Nanobody substitutions against a bacterial DUF1499 domain-containing protein

An arginine on a strand of the target is the most distinctive residue of this site, because both CDR1 and CDR3 of the starting nanobody form backbone hydrogen bonds to it. The target is a bacterial DUF1499 domain-containing protein, possibly one domain of a longer chain. All structures here are predicted, and every effect on binding is a judgment computed from the modelled interface, not a measurement.

Target sequence: MSDWRQRVRDGLTRNMAVTSPSAEDPGLRGRTYAIPYEQVWRAARRLADGGLRGWRLVDADDYDGLIRAEARSGLLRRVDEIVIRITLDANAQTRVDARSSSRGGRGDLGSNARRLRSFFAALDQELGVPPGAEPPRLPVPPAPAKPPATARSDAGH

Starting nanobody sequence: QVQLVESGGGLVQAGGSLRLSCAASRSIVVIKDVGWYRQAPGKQRELVADIIGRGSTNYADSVKGRFTIARDNAKNTAYLQMNSLKPEDTAVYYCNAHVDGFYPRDLWGQGTQVTVSS

Modelled complex:
Amino acid sequence: MSDWRQRVRDGLTRNMAVTSPSAEDPGLRGRTYAIPYEQVWRAARRLADGGLRGWRLVDADDYDGLIRAEARSGLLRRVDEIVIRITLDANAQTRVDARSSSRGGRGDLGSNARRLRSFFAALDQELGVPPGAEPPRLPVPPAPAKPPATARSDAGH
Amino acid sequence: QVQLVESGGGLVQAGGSLRLSCAASRSIVVIKDVGWYRQAPGKQRELVADIIGRGSTNYADSVKGRFTIARDNAKNTAYLQMNSLKPEDTAVYYCNAHVDGFYPRDLWGQGTQVTVSS
């Protein structure tokens, strides 16, 4: 029971794109800005709050540096979810990552990745970054260890 | 630091009802899939009910027809309605949820005691 539940969750989320500093695709590397956090936050929030066509702000939490938005995928019934994360990195520069995901069982034909590329192009422009600059490929810090699974009852379902 | 917070436990006589709630401590973190588990003293934790995907529900045989799981997306909260409670339902009840902040992850609540007296 528990194993099939995880596979269903994975299948429902395969229609997504997420940034990583080490991504081979420059459009999916996110950004690291030598710009104060508050300026980057305000620009990203404005873009999510109607600054980008078809986007609607759902929630913003400055404490965790998260912005949630929805974007229309061109079909009236399909709404895609976007989460933007803005943090300070180890060098006190402003790091921006984003995730775009669609609900549904079929692939997204790259639409989520294109949406992220468009978002970061718009963010660069809003912040005065010269067009065409390619974000550098950065190493990914080691992920924190996940909690042990002993608190979940997985066996014998 | 996001936590799942259970509430609604307590002491009740057999045949009574309780409603458990599970909410994320931060509204920005969205509860997606959620399950209720229980653990009686000296026993293994067992699944009681879950609600996954677009609302598909599953129940343990021992609670079918008596318990109902529901999710209120507007309040970002899950509920377990427990009717016709029996002493055998006495346990600590835990919420487990697949939550969605920036990365998806699983969280457990700290548990809420349900005691059903005969």

Numbering runs sequentially along each chain, with no antibody scheme, and substitutions are always in the nanobody. The central arginine is target Arg68. Beside it, CDR1 lies over an acidic patch, where nanobody Arg26 forms salt bridges with target Asp61 and Asp64. From CDR3, Asp100 pairs with target Arg99 and Phe102 rests on the neighboring strands, while CDR2 Ile52 meets target Trp4. The starting design serves as the current lead until another improves on it.

The first design carries p.Pro104Glu in CDR3, where the proline only grazes target Arg99. Computed binding goes down sharply, and no reliable pose emerges. A glutamate near an arginine looks attractive, but proline also restricts the backbone, and losing that restraint may matter more here.

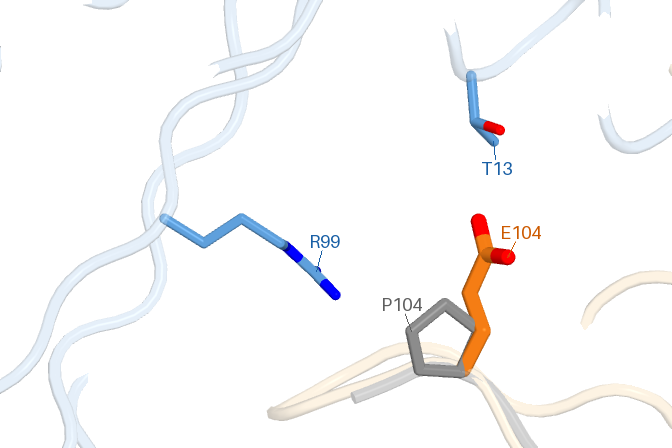
Close-up of p.Pro104Glu with target Thr13 and Arg99, showing the old side chain in gray, the new one in orange and target residues in blue. Dashes in these pictures mark polar contacts in a single prediction; some don't hold up in repeat predictions, and the text doesn't count them.

Next door, p.Arg105Tyr replaces a CDR3 arginine that has no steady contact with the target. The substitution is computed to be strongly unfavorable, leaving the nanobody's placement uncertain. No lost contact accounts for this, so an effect on the loop itself is possible.

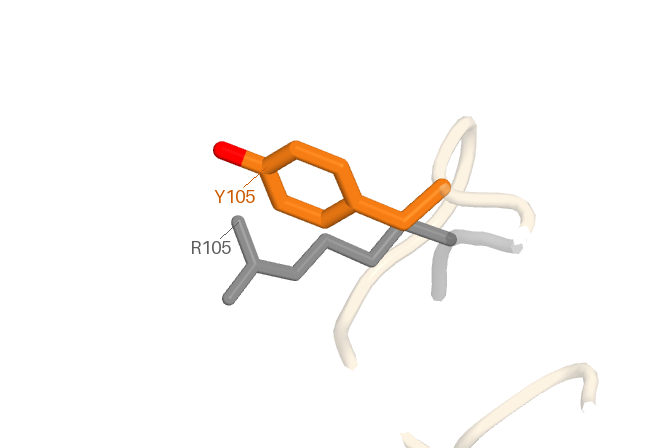
Close-up of p.Arg105Tyr, with no target residue near enough to be drawn.

In CDR1, p.Ile28Pro changes a residue that lies against target Asp59, Asp61 and Leu66 and hydrogen-bonds to Arg68 through its backbone. Computed binding falls steeply, with no dependable model of the complex. Proline has no backbone NH and a compact ring, so it may disturb both the local hydrogen bonding and the isoleucine's fit.

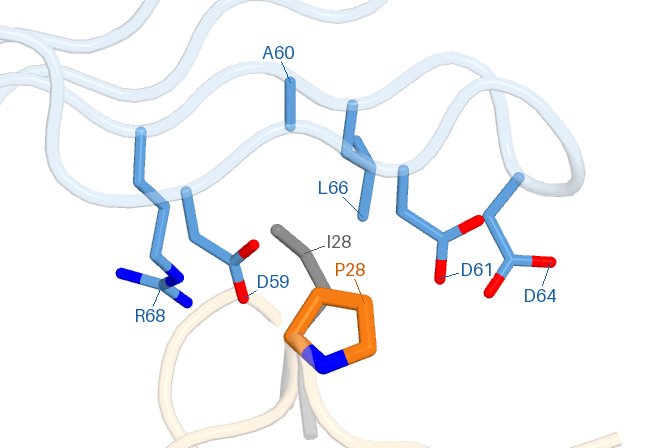
Close-up of p.Ile28Pro with target Asp59, Asp61, Leu66 and Arg68 among its neighbors.

With p.Pro104Ala, the proline that brushes target Arg99 gives way to a small, neutral residue. This is computed to be highly unfavorable, and the pose is unresolved. Since alanine fares like glutamate, charge alone is an unlikely explanation, and the proline probably helps shape this version of CDR3.

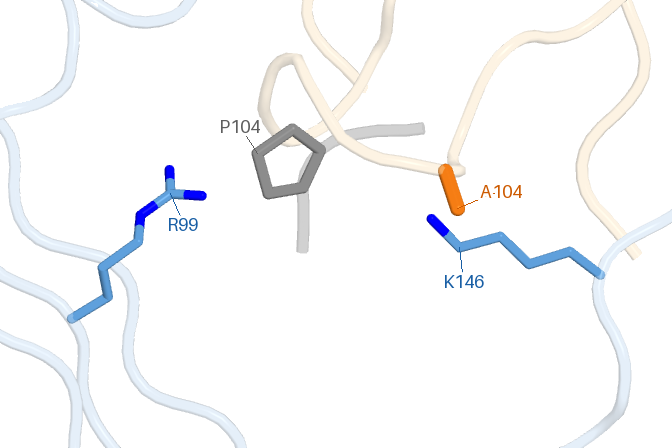
Close-up of p.Pro104Ala with target Arg99 and Lys146.

The substitution p.Ser27His alters a CDR1 serine that makes only glancing contact with target Asp59. Computed binding goes up, and this design becomes the current lead. The histidine hydrogen-bonds to target Asp59 and Asp61 and rests against Asp61, while a shift in pose brings nanobody Ile28 onto target Asp64. A longer side chain that donates hydrogen bonds plausibly suits this cluster of carboxylates.

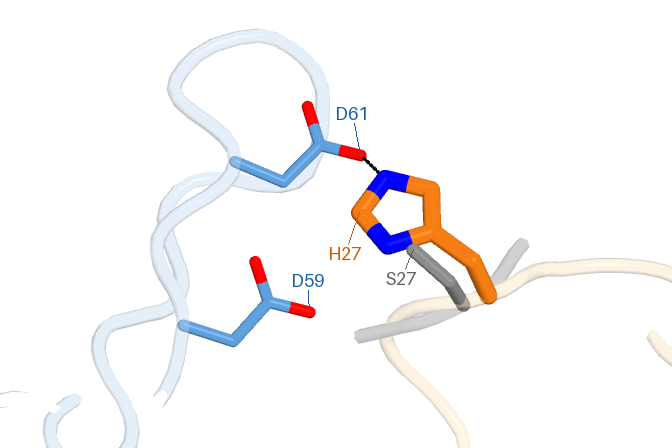
Close-up of p.Ser27His with target Asp59 and Asp61.

On the lead carrying His27, p.Pro104Glu is tried again, with the proline now lightly touching target Trp4 as well as Arg99. The result is a large drop in computed binding and no trustworthy pose. The new CDR1 contacts apparently do not make up for whatever this substitution does to CDR3.

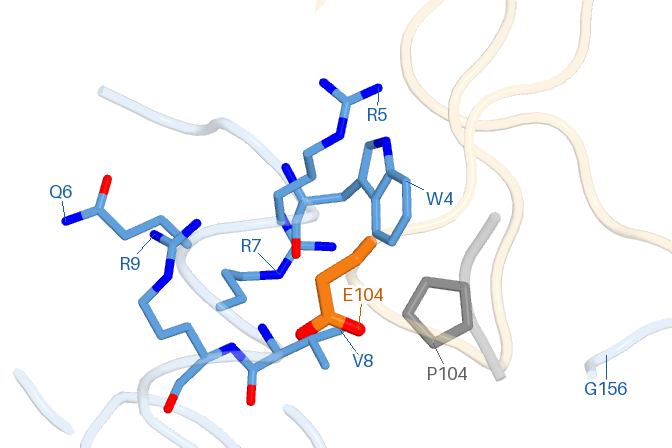
Close-up of p.Pro104Glu with target Trp4 through Arg9 and Gly156.

The next design combines p.His98Thr and p.Tyr103Trp in CDR3. His98, which lay against target Arg9 at the start, has no steady contact in the current lead, and Tyr103 rests on Gly156 and His157 at the target's C-terminus. Together they are computed to be very unfavorable, and the complex cannot be modelled with confidence. The larger ring or the branched threonine could upset the loop, but their effects cannot be separated.

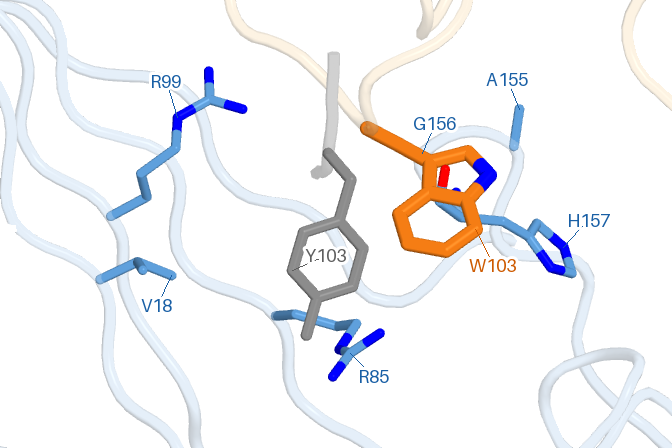
Close-up of p.Tyr103Trp with target Val18, Arg85, Arg99, Gly156 and His157.

Another design pairs p.Val30Ser with p.Phe102Tyr. CDR1 Val30 leans on target Arg68, while CDR3 Phe102 sits among target Val18, Val83, Arg85, Asp97, Ala98 and Arg99, with a backbone hydrogen bond to Arg99. Computed binding goes far down, and no clear pose remains. Each substitution puts a hydroxyl where a nonpolar group was making contact, and either could be responsible.

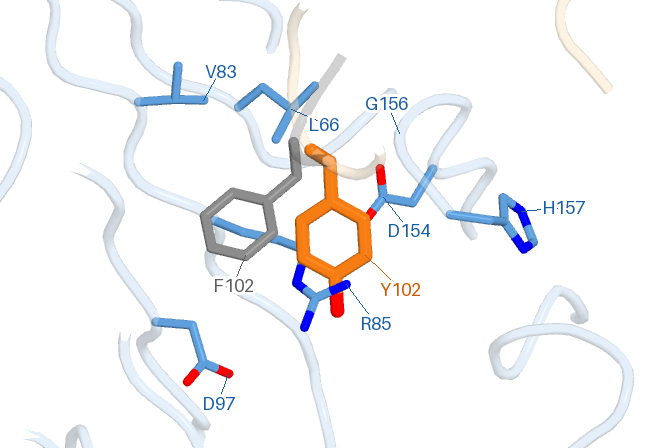
Close-up of p.Phe102Tyr with target Leu66, Val83, Arg85 and Asp97 among its neighbors.

Taken alone, p.Phe102Val puts a small, branched side chain in place of the ring that spans the target surface from Val18 to Arg99. It is computed to be strongly unfavorable, with no settled placement. Valine keeps the nonpolar character but probably cannot cover the target's valines and the long arginine side chains beside them.

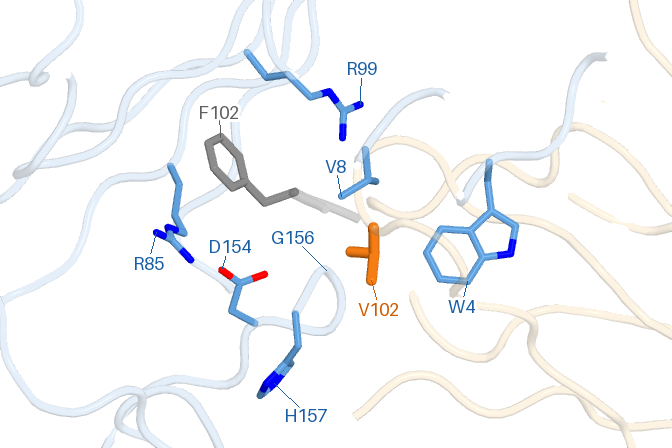
Close-up of p.Phe102Val with target Trp4, Val8, Arg85 and Arg99 among its neighbors.

The substitution p.Tyr103Phe removes only the hydroxyl from the residue lying on target Gly156 and His157. Computed binding drops heavily, and the pose becomes unreliable. The hydroxyl may help organize the loop or its surroundings, but it has no identified hydrogen bond to the target, so the contacts leave this unexplained.

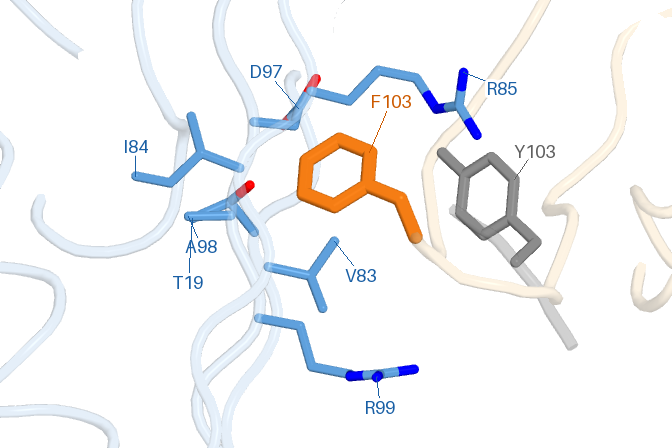
Close-up of p.Tyr103Phe with target Val83, Arg85, Asp97 and Arg99 among its neighbors.

Back in CDR1, p.Ile28Val trims one carbon from a residue that now touches target Asp59, Ala60, Asp61, Asp64, Leu66 and Arg68. This is computed to be very unfavorable and yields no convincing pose. Valine keeps an ordinary backbone yet fares like proline, which suggests that the full reach of isoleucine matters.

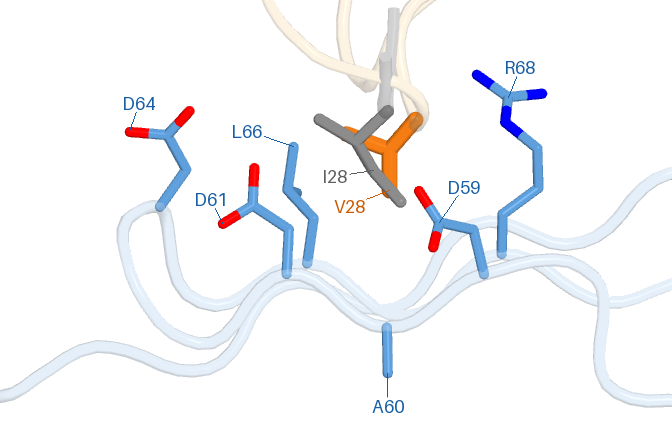
Close-up of p.Ile28Val with target Asp59, Ala60, Asp61, Asp64, Leu66 and Arg68.

With p.Tyr103Gln, a flexible polar side chain replaces the ring against target Gly156 and His157. Computed binding goes down by a wide margin, and the placement is again doubtful. Neither a ring alone nor a polar group alone stands in for tyrosine, so this lead may need both in that particular geometry.

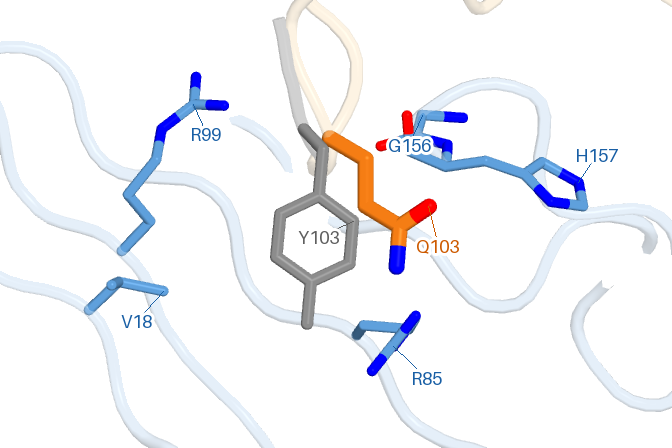
Close-up of p.Tyr103Gln with target Val18, Arg85, Arg99, Gly156 and His157.

The substitution p.Phe102Leu offers a bulky aliphatic residue to the surface around target Val83, Arg85 and Arg99, where the phenyl ring sits. A severe loss of computed binding follows, without a credible pose. Together with the valine result, this suggests that hydrophobicity is not enough and that a flat ring fits best between the arginines.

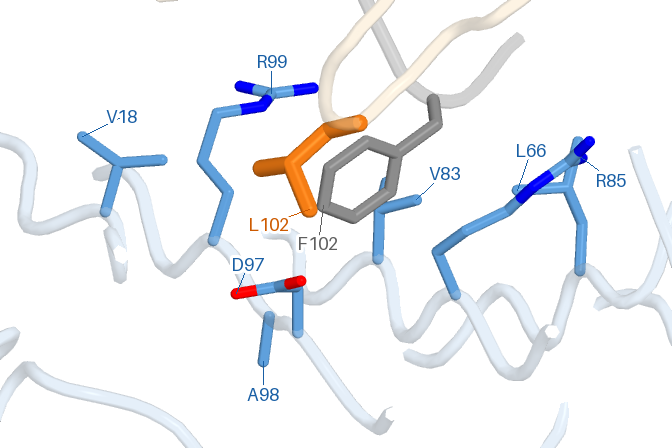
Close-up of p.Phe102Leu with target Val18, Val83, Arg85, Asp97 and Arg99 among its neighbors.

The following design joins p.Pro104Glu and p.Arg105Tyr. In the current lead, Pro104 grazes target Trp4 and Arg99, and Arg105 has no steady partner. The pair is computed to be favorable, and the design becomes the current lead. The pose shifts, but Glu104 only brushes Arg99 and Tyr105 makes no lasting contact, so direct contacts do not explain the gain. Each substitution was very unfavorable alone, although p.Arg105Tyr was tested alone only before His27 arrived. Together they may allow a different loop shape, and they make CDR3 more negative beside an arginine-rich surface.

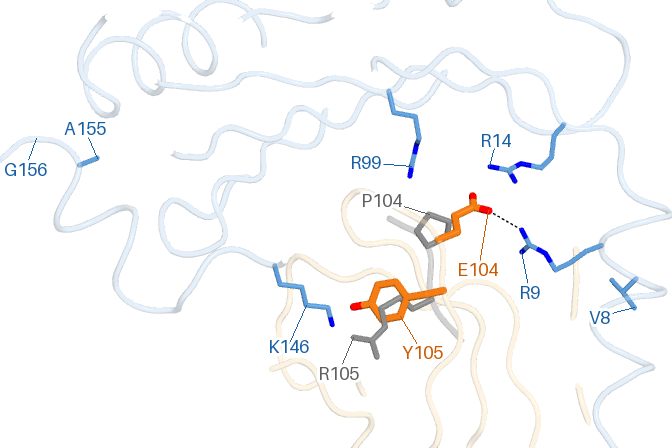
Close-up of p.Pro104Glu and p.Arg105Tyr with target Val8, Arg9, Arg14, Arg99 and Lys146 among their neighbors.

From this lead, p.His27Ser is combined with p.Arg54Glu. His27 hydrogen-bonds to target Asp59 and Asp61, while Arg54 in CDR2 has no steady contact. Computed binding is essentially unchanged, so the current lead stays. In the shifted pose, Ser27 bonds to Asp59 only, nanobody Ile28 loses target Asp64, and Glu54 just reaches target Arg103. The glutamate may offset a loss in CDR1, or histidine may matter less with the altered CDR3.

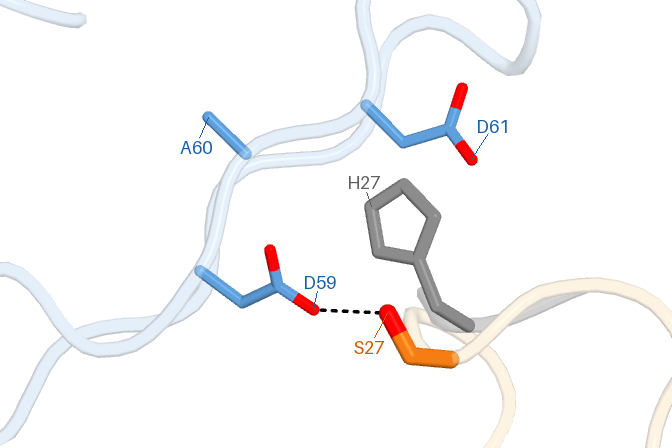
Close-up of p.His27Ser with target Asp59, Ala60 and Asp61.

The substitution p.Arg54Asp places a shorter acidic residue at the same CDR2 position, where arginine has no regular target partner. Computed binding goes down. The pose moves, and Asp54 finds no steady contact either. The contacts offer no explanation, but simply adding negative charge here is evidently not favored.

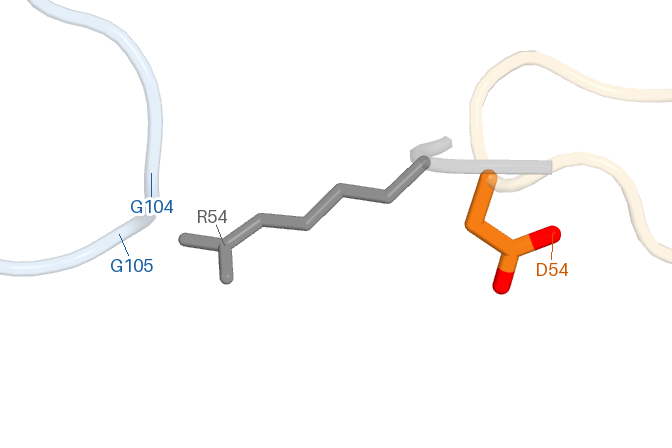
Close-up of p.Arg54Asp with target Gly104 and Gly105.

At the base of CDR3, p.His98Leu replaces a histidine with no stable target contact in the current lead, which still has His27, Glu104 and Tyr105. The substitution is computed to be favorable and is carried forward. With a shift in pose, Leu98 settles against Trp4 in the target's N-terminal helix. A nonpolar side chain probably complements the indole better than histidine does.

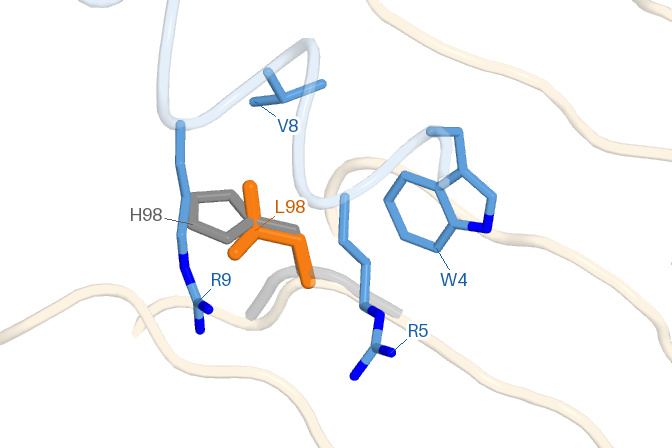
Close-up of p.His98Leu with target Trp4, Arg5, Val8 and Arg9.

That last design is the best overall, carrying p.Ser27His, p.His98Leu, p.Pro104Glu and p.Arg105Tyr. Its computed binding is far above that of the starting design, and its interface is predicted with confidence.

Final nanobody sequence: QVQLVESGGGLVQAGGSLRLSCAASRHIVVIKDVGWYRQAPGKQRELVADIIGRGSTNYADSVKGRFTIARDNAKNTAYLQMNSLKPEDTAVYYCNALVDGFYEYDLWGQGTQVTVSS

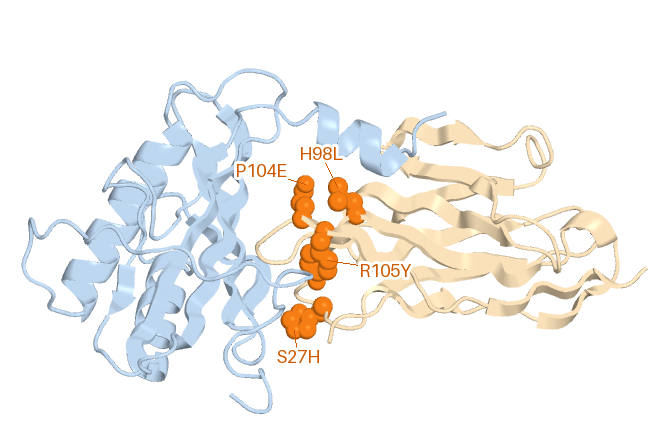
The whole final complex, with the target in pale blue, the nanobody in pale orange and the side chains that differ from the start as orange spheres.

The predictions favor a binder that grips the target's strands from both CDR1 and CDR3. Nanobody Ile28, Asp100 and Gly101 make backbone hydrogen bonds to target Arg68, and Asp100 forms salt bridges with Arg68 and Arg99 despite lying near Glu81. Position 102 favors phenylalanine over the surface formed by target Val18, Val83, Arg85 and Arg99, and position 28 favors isoleucine beside target Leu66. The acidic patch of Asp59, Asp61 and Asp64 suits positive or hydrogen-donating side chains such as Arg26 and His27, though the need for histidine is less certain.

On the target's helix, the predictions favor nonpolar contact with Trp4, supplied by nanobody Leu98 and Ile52, with Asp33 and Asp50 alongside and a hydrogen bond from Tyr37. Target Arg5 and Arg9 pair with nanobody Asp106, and Tyr105 ends up against target Pro147. Several of these contacts come from residues that were never varied, so their individual worth is untested.

The computed results argue against shortening Ile28 or making it proline, putting an aliphatic residue at 102, replacing Tyr103, or placing aspartate at 54. They favor treating Glu104 and Tyr105 as a pair, since neither helps in the designs that carry it alone.